Client: My target is a DUF1845 domain-containing protein from Vibrio, possibly just one domain of it: MIEVSRVLELLLKGTHICQWAHPKAHKTITDEQQKIKMALSFHDLRLYQTERSGTYYVVYKNINSATGASIRKQQTEIHTALRPIVALIALISETTHSDSVITAGSEFSATRFSDHVTNSASATEKLNTICKHPSVKRKKNLSTISDKSRLVIDFMVRHGLIVLAHTEREIYQVTGRIDYIYATLNFLDERIDIVSQADSEQQQQGLF

My starting design is a nanobody: EVQLVESGGGLVQAGGSLRLSCVASGIKRISLLMAWYRQPPGNERDWVATILLDSTNYADSVKGRFTVSRDNAKNTLYLQMNSLEPEDTATYYCWDFFRGIWGQGTLVTVSS

This is the structural model for those sequences.
């Protein structure tokens, strides 16, 4: 069982709590939602739950809040890495059979991913481009597809986008953080297209 | 009301080409994440192609033959279908992921 105080620590660090990445914390929030919401209100924070996966994360009421600093830092890191994240989502989706869109709870095999890249010149070029992005690349150059595949999987784990679901088979599950990625993309699209229209709501605070 | 309307379907001989259109109305522009699906007669709906930002993905059965694209100024999603095979016979649907809406479909029949 996960204590409410531990859940609050995760939320205040900007963690996106979903049933795949943090199942015990997710259950605690669901069972103690009013207690969590009240505690967050004392920090000028609000609990947000995504519609698609039921993933919880906090948004700040005031963008200058000192308690929001860790949240803003994490959101900035995701926004800086947005292009390689989207390219990786698209590349992983090439390994799925009947599901066109990667969503929270989607699974993929690291082995099938590496095999796909090895057997496709287009996928190899996409992987090479992703690995050159400053948010992704390591200090030393990587020469094999196997090393590059490991690099991008580790990158996705580091950003909380996937978790290892089956160690021996190297099967990963996509976390509920992907809802934030998609919401960020949708928000940017709407903001670019808006012609003197009022904001629809600042549901994705990290975009400001 | 937001609606997606597909058009461009019809009867075509094997080896032929068709271009499907999906026009959105009631919205400022189609979502950054759009897809094409198809439902062969008597079967479940199968994924065909996805466009996310500038990235496109295709089912293995259509790679190299089909191309998805969009024109944001016209609120239109396209599917260019070349080298059509009888197995491509289906009702084709467009899908707006962020809005969770489907078009009503356009029938494509590929004869041998």
């Amino acid at each position: 069982m996960i204590e409410v105080s531990r859940v609050l620590e995760l939320l205040l660090k900007g963690t996106h709590i979903c049933q795949w990445a943090h199942p015990k914390a997710h259950k605690t929030i669901t069972d103690e939602q009013q207690k969590i919401k009240m505690a967050l209100s004392f920090h000028d924070l609000r609990l947000y739950q995504t519609e698609r996966s039921g993933t919880y994360y906090v948004v700040y009421k005031n963008i200058n809040s000192a308690t929001g600093a860790s949240i803003r830092k994490q959101q900035t890191e995701i926004h800086t890495a947005l292009r390689p994240i989207v390219a990786l989502i698209a590349l992983i989706s090439e390994t799925t059979h009947s599901d066109s869109v990667i969503t929270a709870g989607s699974e993929f095999s690291a082995t099938r991913f590496s095999d796909h890249v090895t057997n496709s010149a287009s996928a190899t070029e996409k992987l090479n481009t992703i690995c050159k992005h400053p948010s992704v690349k390591r200090k030393k150059n990587l020469s094999t597809i196997s090393d590059k595949s490991r690099l991008v999987i580790d990158f996705m784990v580091r950003h909380g986008l996937i978790v290892l679901a089956h160690t021996e088979r190297e099967i990963y599950q996509v976390t509920g953080r992907i809802d934030y990625i998609y919401a960020t993309l949708n928000f940017l699209d709407e903001r670019i297209d808006i012609v003197s229209q009022a904001d629809s709501e600042q549901q994705q605070q990290g975009l400001f | 009301e937001v609606q997606l309307v597909e058009s461009g379907g019809g009867l075509v001989q094997a080896g032929g080409s068709l271009r499907l259109s999906c026009v959105a109305s009631g919205i400022k522009r189609i979502s950054l994440l759009m897809a094409w699906y198809r439902q062969p007669p008597g079967n479940e709906r199968d994924w065909v192609a996805t466009i996310l930002l500038d990235s496109t993905n295709y089912a293995d059965s259509v790679k190299g033959r089909f191309t998805v694209s969009r024109d944001n100024a016209k609120n239109t999603l396209y599917l260019q279908m070349n080298s059509l095979e009888p197995e491509d016979t289906a009702t084709y649907y467009c899908w707006d992921f962020f809005r969770g809406i489907w078009g009503q479909g356009t029938l494509v029949t590929v004869s041998s």

How does it sit?

Consultant: It lies against target helices and nearby loops. Numbering each chain sequentially, R29 in the binder's CDR1 forms a salt bridge with target D189, while L32 rests against target L185 and D189. In CDR2, L52 and L53 meet target V86. In CDR3, F97 and F98 both reach target Y182. These structures and all the outcomes are computed predictions, not laboratory measurements.

Client: What does F97->T do to the binder?

Consultant: It is predicted to impair binding. F97 lies against target R52, V101, T103 and Y182, and its backbone hydrogen-bonds to R52. With threonine, the model finds no reliable placement for the binder. A small polar side chain probably cannot cover the same surface, so the starting design remains the baseline.

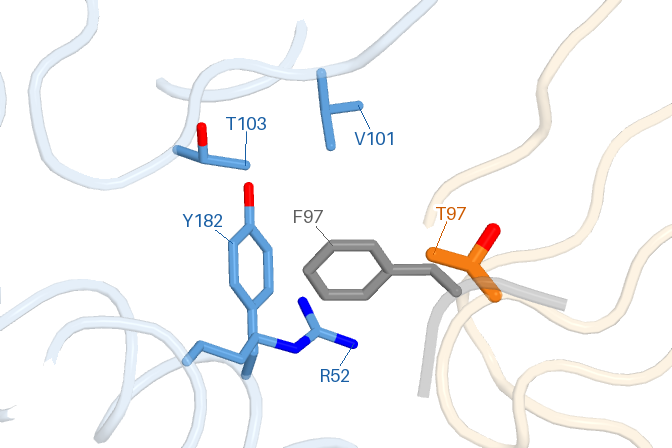
F97->T near target R52, V101, T103 and Y182, with the old side chain gray, the new one orange and target residues blue. Each close-up shows one of several predicted models, with close polar atoms joined by dashes; the description keeps to bonds found in a majority of the models.

Client: And A35->Y, in CDR1?

Consultant: That mutant is less likely to bind, by the model. A35 has no consistent target contact, and with tyrosine the pose becomes uncertain. The ring may be too bulky here, though the contacts cannot establish that. Alanine stays.

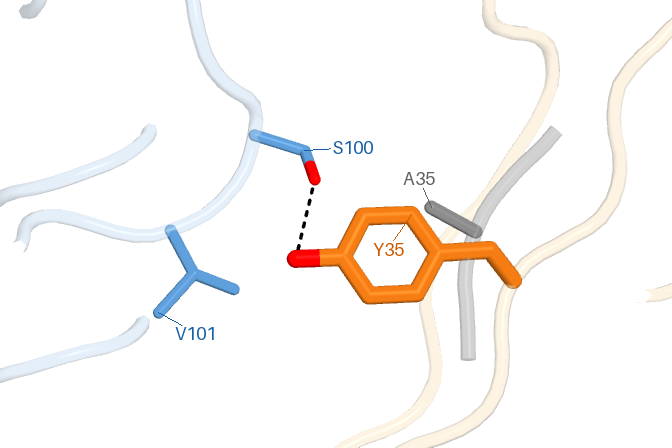
A35->Y beside target S100 and V101.

Client: How about S55->F, in CDR2?

Consultant: The modelled interaction gets much stronger. Serine only grazes target A90, whereas phenylalanine spreads across R83, V86, A87 and A90. The ring plausibly covers a largely nonpolar helix face that serine leaves exposed. This mutant becomes the baseline.

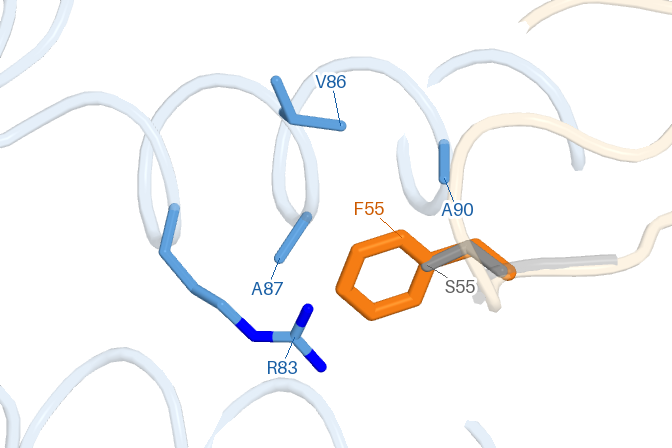
S55->F with target R83, V86, A87 and A90.

Client: What happens with R29->K?

Consultant: It is predicted to be tolerated, with little change. Both side chains form salt bridges with target D189 and D193, so either positive group seems to suit this acidic patch. Elsewhere, binder Y37 gains contact with target S100 and binder L53 loses target V86. The baseline keeps arginine.

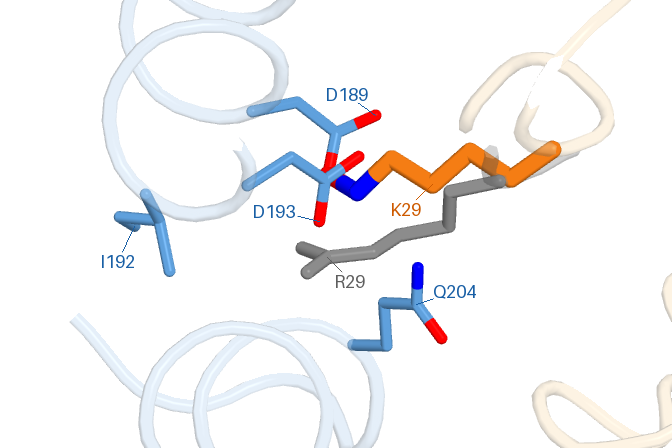
R29->K near target D189, I192, D193 and Q204.

Client: And L53->F, in CDR2?

Consultant: This mutant is predicted to bind more weakly. Leucine nestles against target V86 and L185, but phenylalanine gives up both and only brushes R83. Binder Y37 picks up target S100, apparently too little to compensate. The branched side chain seems a better fit than a rigid ring, and L53 stays.

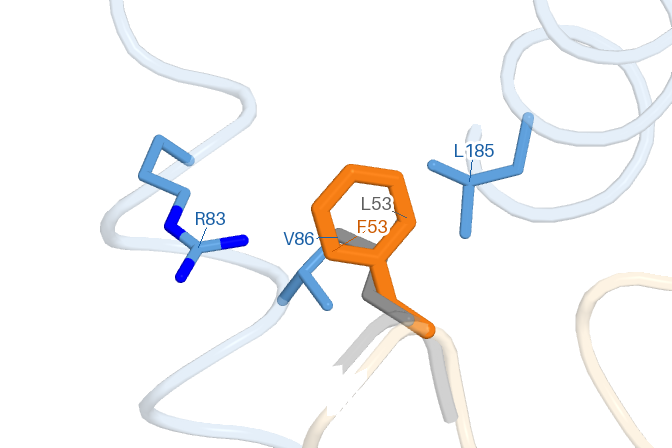
L53->F with target R83, V86 and L185.

Client: What about I30->H in CDR1 together with D54->Y in CDR2?

Consultant: The pair is predicted to be damaging. Position 30 skims target D189 either way. D54 has a salt bridge with target R83, which tyrosine trades for contact with A198 and F208. Binder L32 gains target V195, but binder L53 and F55 lose target V86 and R83, respectively. Losing the charge pair may matter, although neither mutation is isolated. Neither is kept.

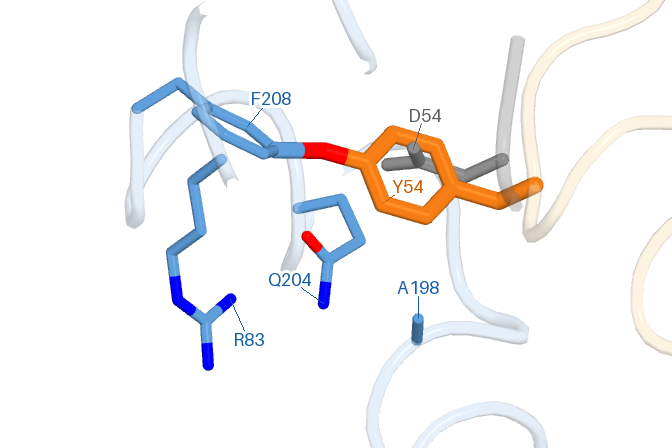
D54->Y among target R83, A198, Q204 and F208.

Client: What does F55->N give?

Consultant: The modelled interaction gets weaker. Of the helix face under the ring, asparagine retains only target A90, and binder N57 loses its hydrogen bond to the backbone of target S93. A short amide is probably a poor cover for that surface. The baseline stands.

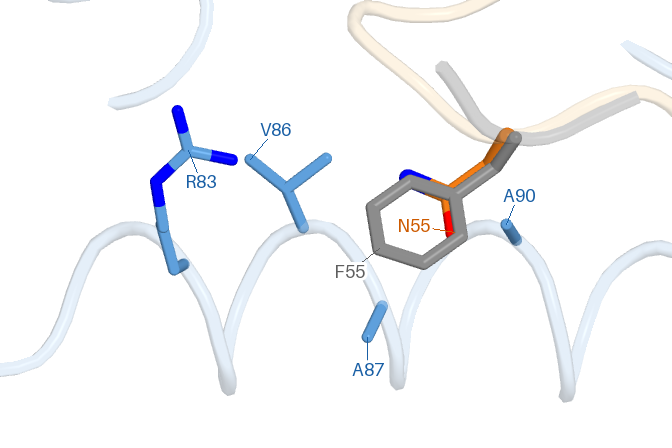
F55->N against target R83, V86, A87 and A90.

Client: And F55->L?

Consultant: By the model, it is far less likely to bind. The ring's contacts from target R83 to A90 give way to no dependable pose at all. Hydrophobicity alone seems insufficient, and the broad, flat shape may count. The contacts do not explain why leucine fares worse than asparagine. F55 stays.

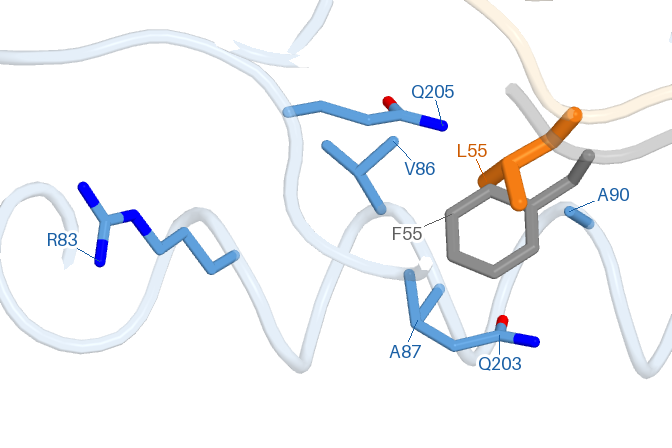
F55->L with target R83, V86, A87, A90, Q203 and Q205.

Client: How does F55->D fare?

Consultant: It is predicted to impair binding severely. Aspartate touches only target A90 and forms no salt bridge with nearby R83. Placing an unpaired charge on a mostly nonpolar surface is likely costly, on top of losing the ring. The baseline is unchanged.

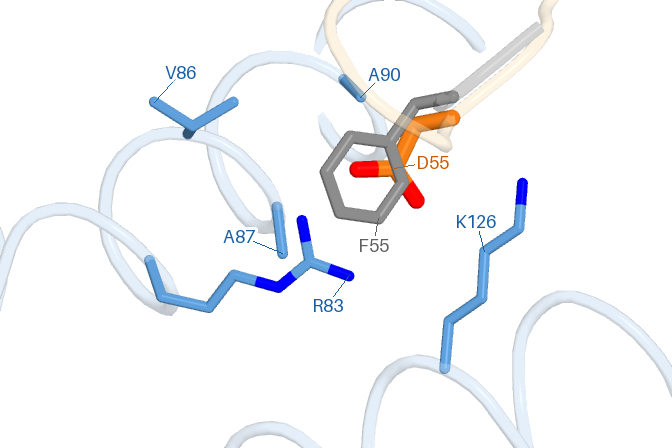
F55->D near target R83, V86, A87, A90 and K126.

Client: Suppose the binder takes L52->I and F97->E together?

Consultant: Predicted binding stays about level. Isoleucine keeps target V86 and adds Y182 and L185. Glutamate replaces the ring's contacts with a salt bridge to target R52. Binder L32 gains a backbone hydrogen bond to target D189, and binder N57 switches its hydrogen bond from the backbone of target S93 to that of A90. Gains and losses may cancel, but this mutant cannot separate them. Neither mutation is adopted here.

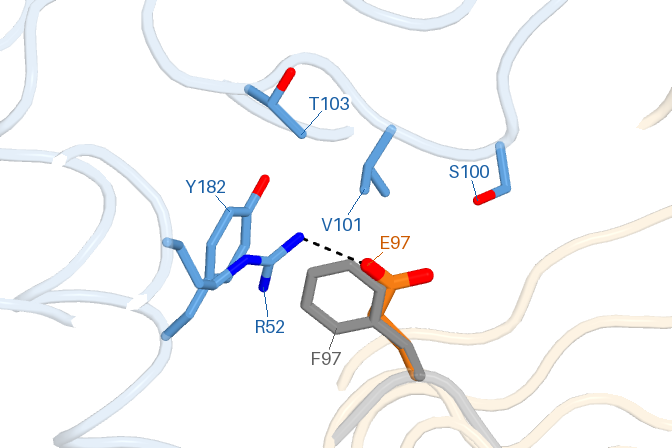
F97->E with target R52, S100, V101, T103 and Y182.

Client: What about T50->H, in CDR2?

Consultant: Weaker binding is predicted. Threonine lightly touches target S100 and V101. Histidine presses against V101, but binder N57 loses its hydrogen bond to the backbone of target S93. The larger side chain may nudge CDR2 out of place, so T50 remains.

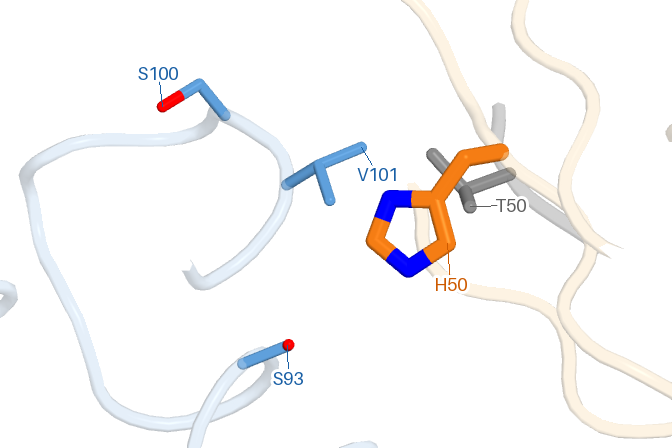
T50->H beside target S93, S100 and V101.

Client: And L52->I by itself?

Consultant: That is predicted to be advantageous. Isoleucine holds target V86 and adds L185, so branching closer to the backbone may suit this nonpolar spot. Binder T50 gains target S100, binder F55 loses target A90, and binder N57 again switches from the backbone of target S93 to A90. This becomes the baseline, and it suggests that F97->E offsets the benefit in the paired mutant.

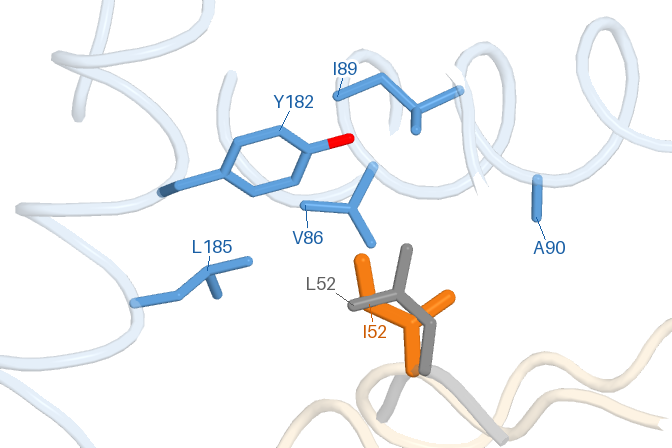
L52->I among target V86, I89, A90, Y182 and L185.

Client: What does A35->P do?

Consultant: The model expects it to bind more weakly. Alanine just grazes target S100, while proline meets V101. Binder S31, F55 and N57 gain contacts, but binder T50 loses target S100, L53 loses target L185 and N57 loses target E94. That mixed exchange gives no clear explanation, though proline may strain the backbone. A35 stays.

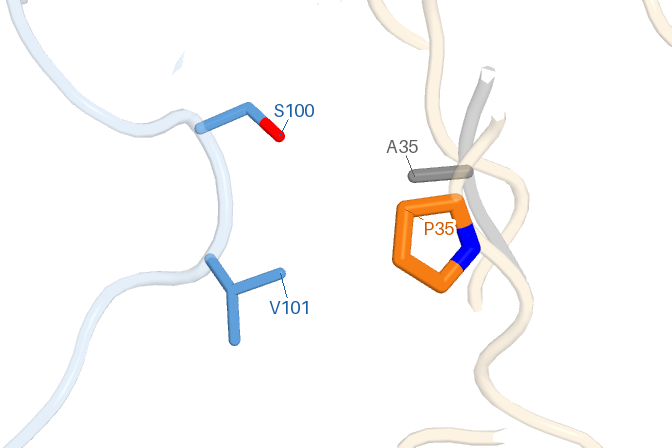
A35->P next to target S100 and V101.

Client: And R29->K combined with L32->F?

Consultant: Together they are predicted to improve binding. In this baseline R29 only leans on target I192, whereas lysine forms salt bridges with D189 and D193. Position 32 moves from target L185 and D189 to Y182, L185 and N186, plausibly a good surface for a ring. Binder L53, D54 and F55 gain target I194, A198 and A90, respectively, while binder T50 loses its packing on target S100, and binder I52 and L53 lose target L185. R29->K alone is neutral on an earlier baseline, but L32->F is never isolated, so the credit belongs to the pair. Both enter the baseline.

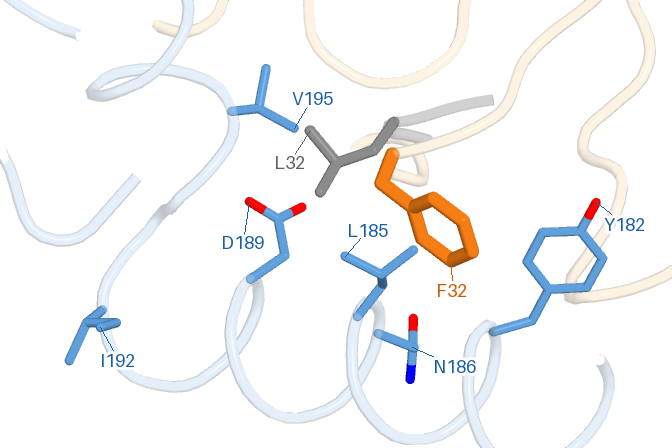
L32->F with target Y182, L185, N186, D189, I192 and V195.

Client: How about F97->G?

Consultant: The modelled interaction weakens. Glycine preserves the backbone hydrogen bond to target R52 but loses all the ring's packing. Binder Y37 and T50 also lose hydrogen bonds to target S100, and binder N72 loses target V195. The backbone bond alone seems insufficient, so F97 stays.

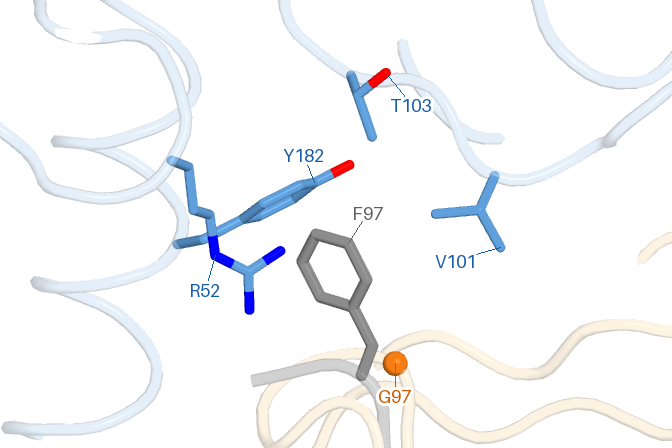
F97->G near target R52, V101, T103 and Y182.

Client: And F55->D on the current baseline?

Consultant: It is predicted to be very damaging here too. Aspartate again keeps only target A90, giving up R83, V86 and A87. The intervening mutations do not appear to make the ring dispensable, and it is retained.

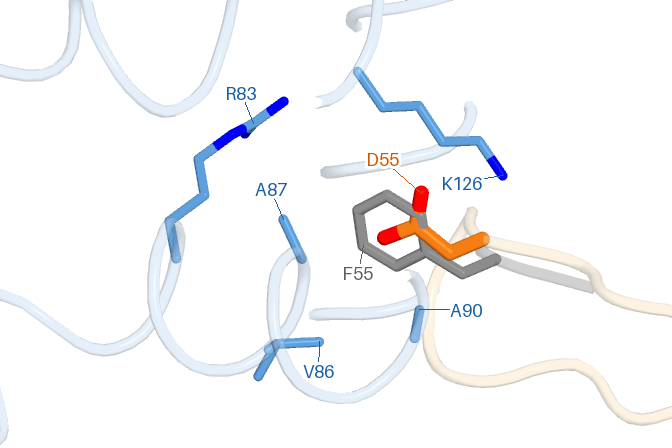
F55->D beside target R83, V86, A87, A90 and K126.

Client: Which design comes out best overall?

Consultant: The baseline carrying S55->F, L52->I, R29->K and L32->F. It has a confidently modelled interface and is predicted to bind much more tightly than the starting design.

Its sequence is: EVQLVESGGGLVQAGGSLRLSCVASGIKKISFLMAWYRQPPGNERDWVATIILDFTNYADSVKGRFTVSRDNAKNTLYLQMNSLEPEDTATYYCWDFFRGIWGQGTLVTVSS

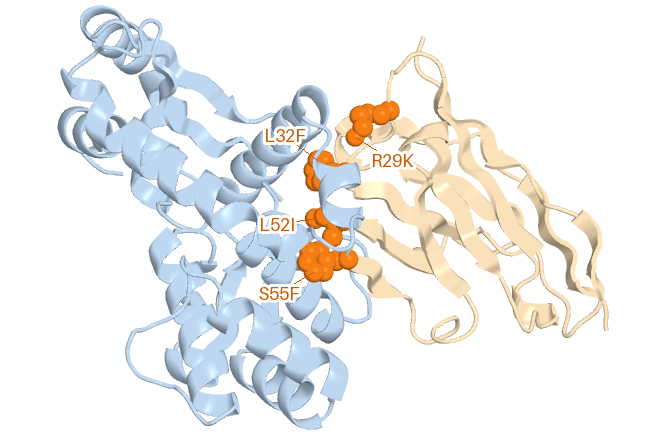
The whole final complex, with the target pale blue, the binder pale orange and side chains that differ from the start as orange spheres.

Client: So what does this target want from a binder?

Consultant: The predictions favor nonpolar packing flanked by charge pairs. The clearest preference is phenylalanine at binder position 55, covering target R83, V86, A87 and A90. Beside it, the branched binder residues I52 and L53 suit target V86, and binder D54 pairs with target R83.

Binder F97 covers target R52, V101, T103 and Y182, with binder L33, W95 and F98 sharing parts of that patch. In CDR1, the favored combination is a positive K29 facing target D189 and D193, and an aromatic F32 against target Y182, L185 and N186. Binder R99 adds a salt bridge to target E190.

In the binder, the predictions argue against serine, asparagine, aspartate or leucine at 55, and threonine or glycine at 97, where glutamate is tolerated only in a mutant that also carries L52->I. They also disfavor phenylalanine at 53, histidine at 50, tyrosine or proline at 35, and I30->H paired with D54->Y. Extra bulk seems to help only where the target offers a matching surface.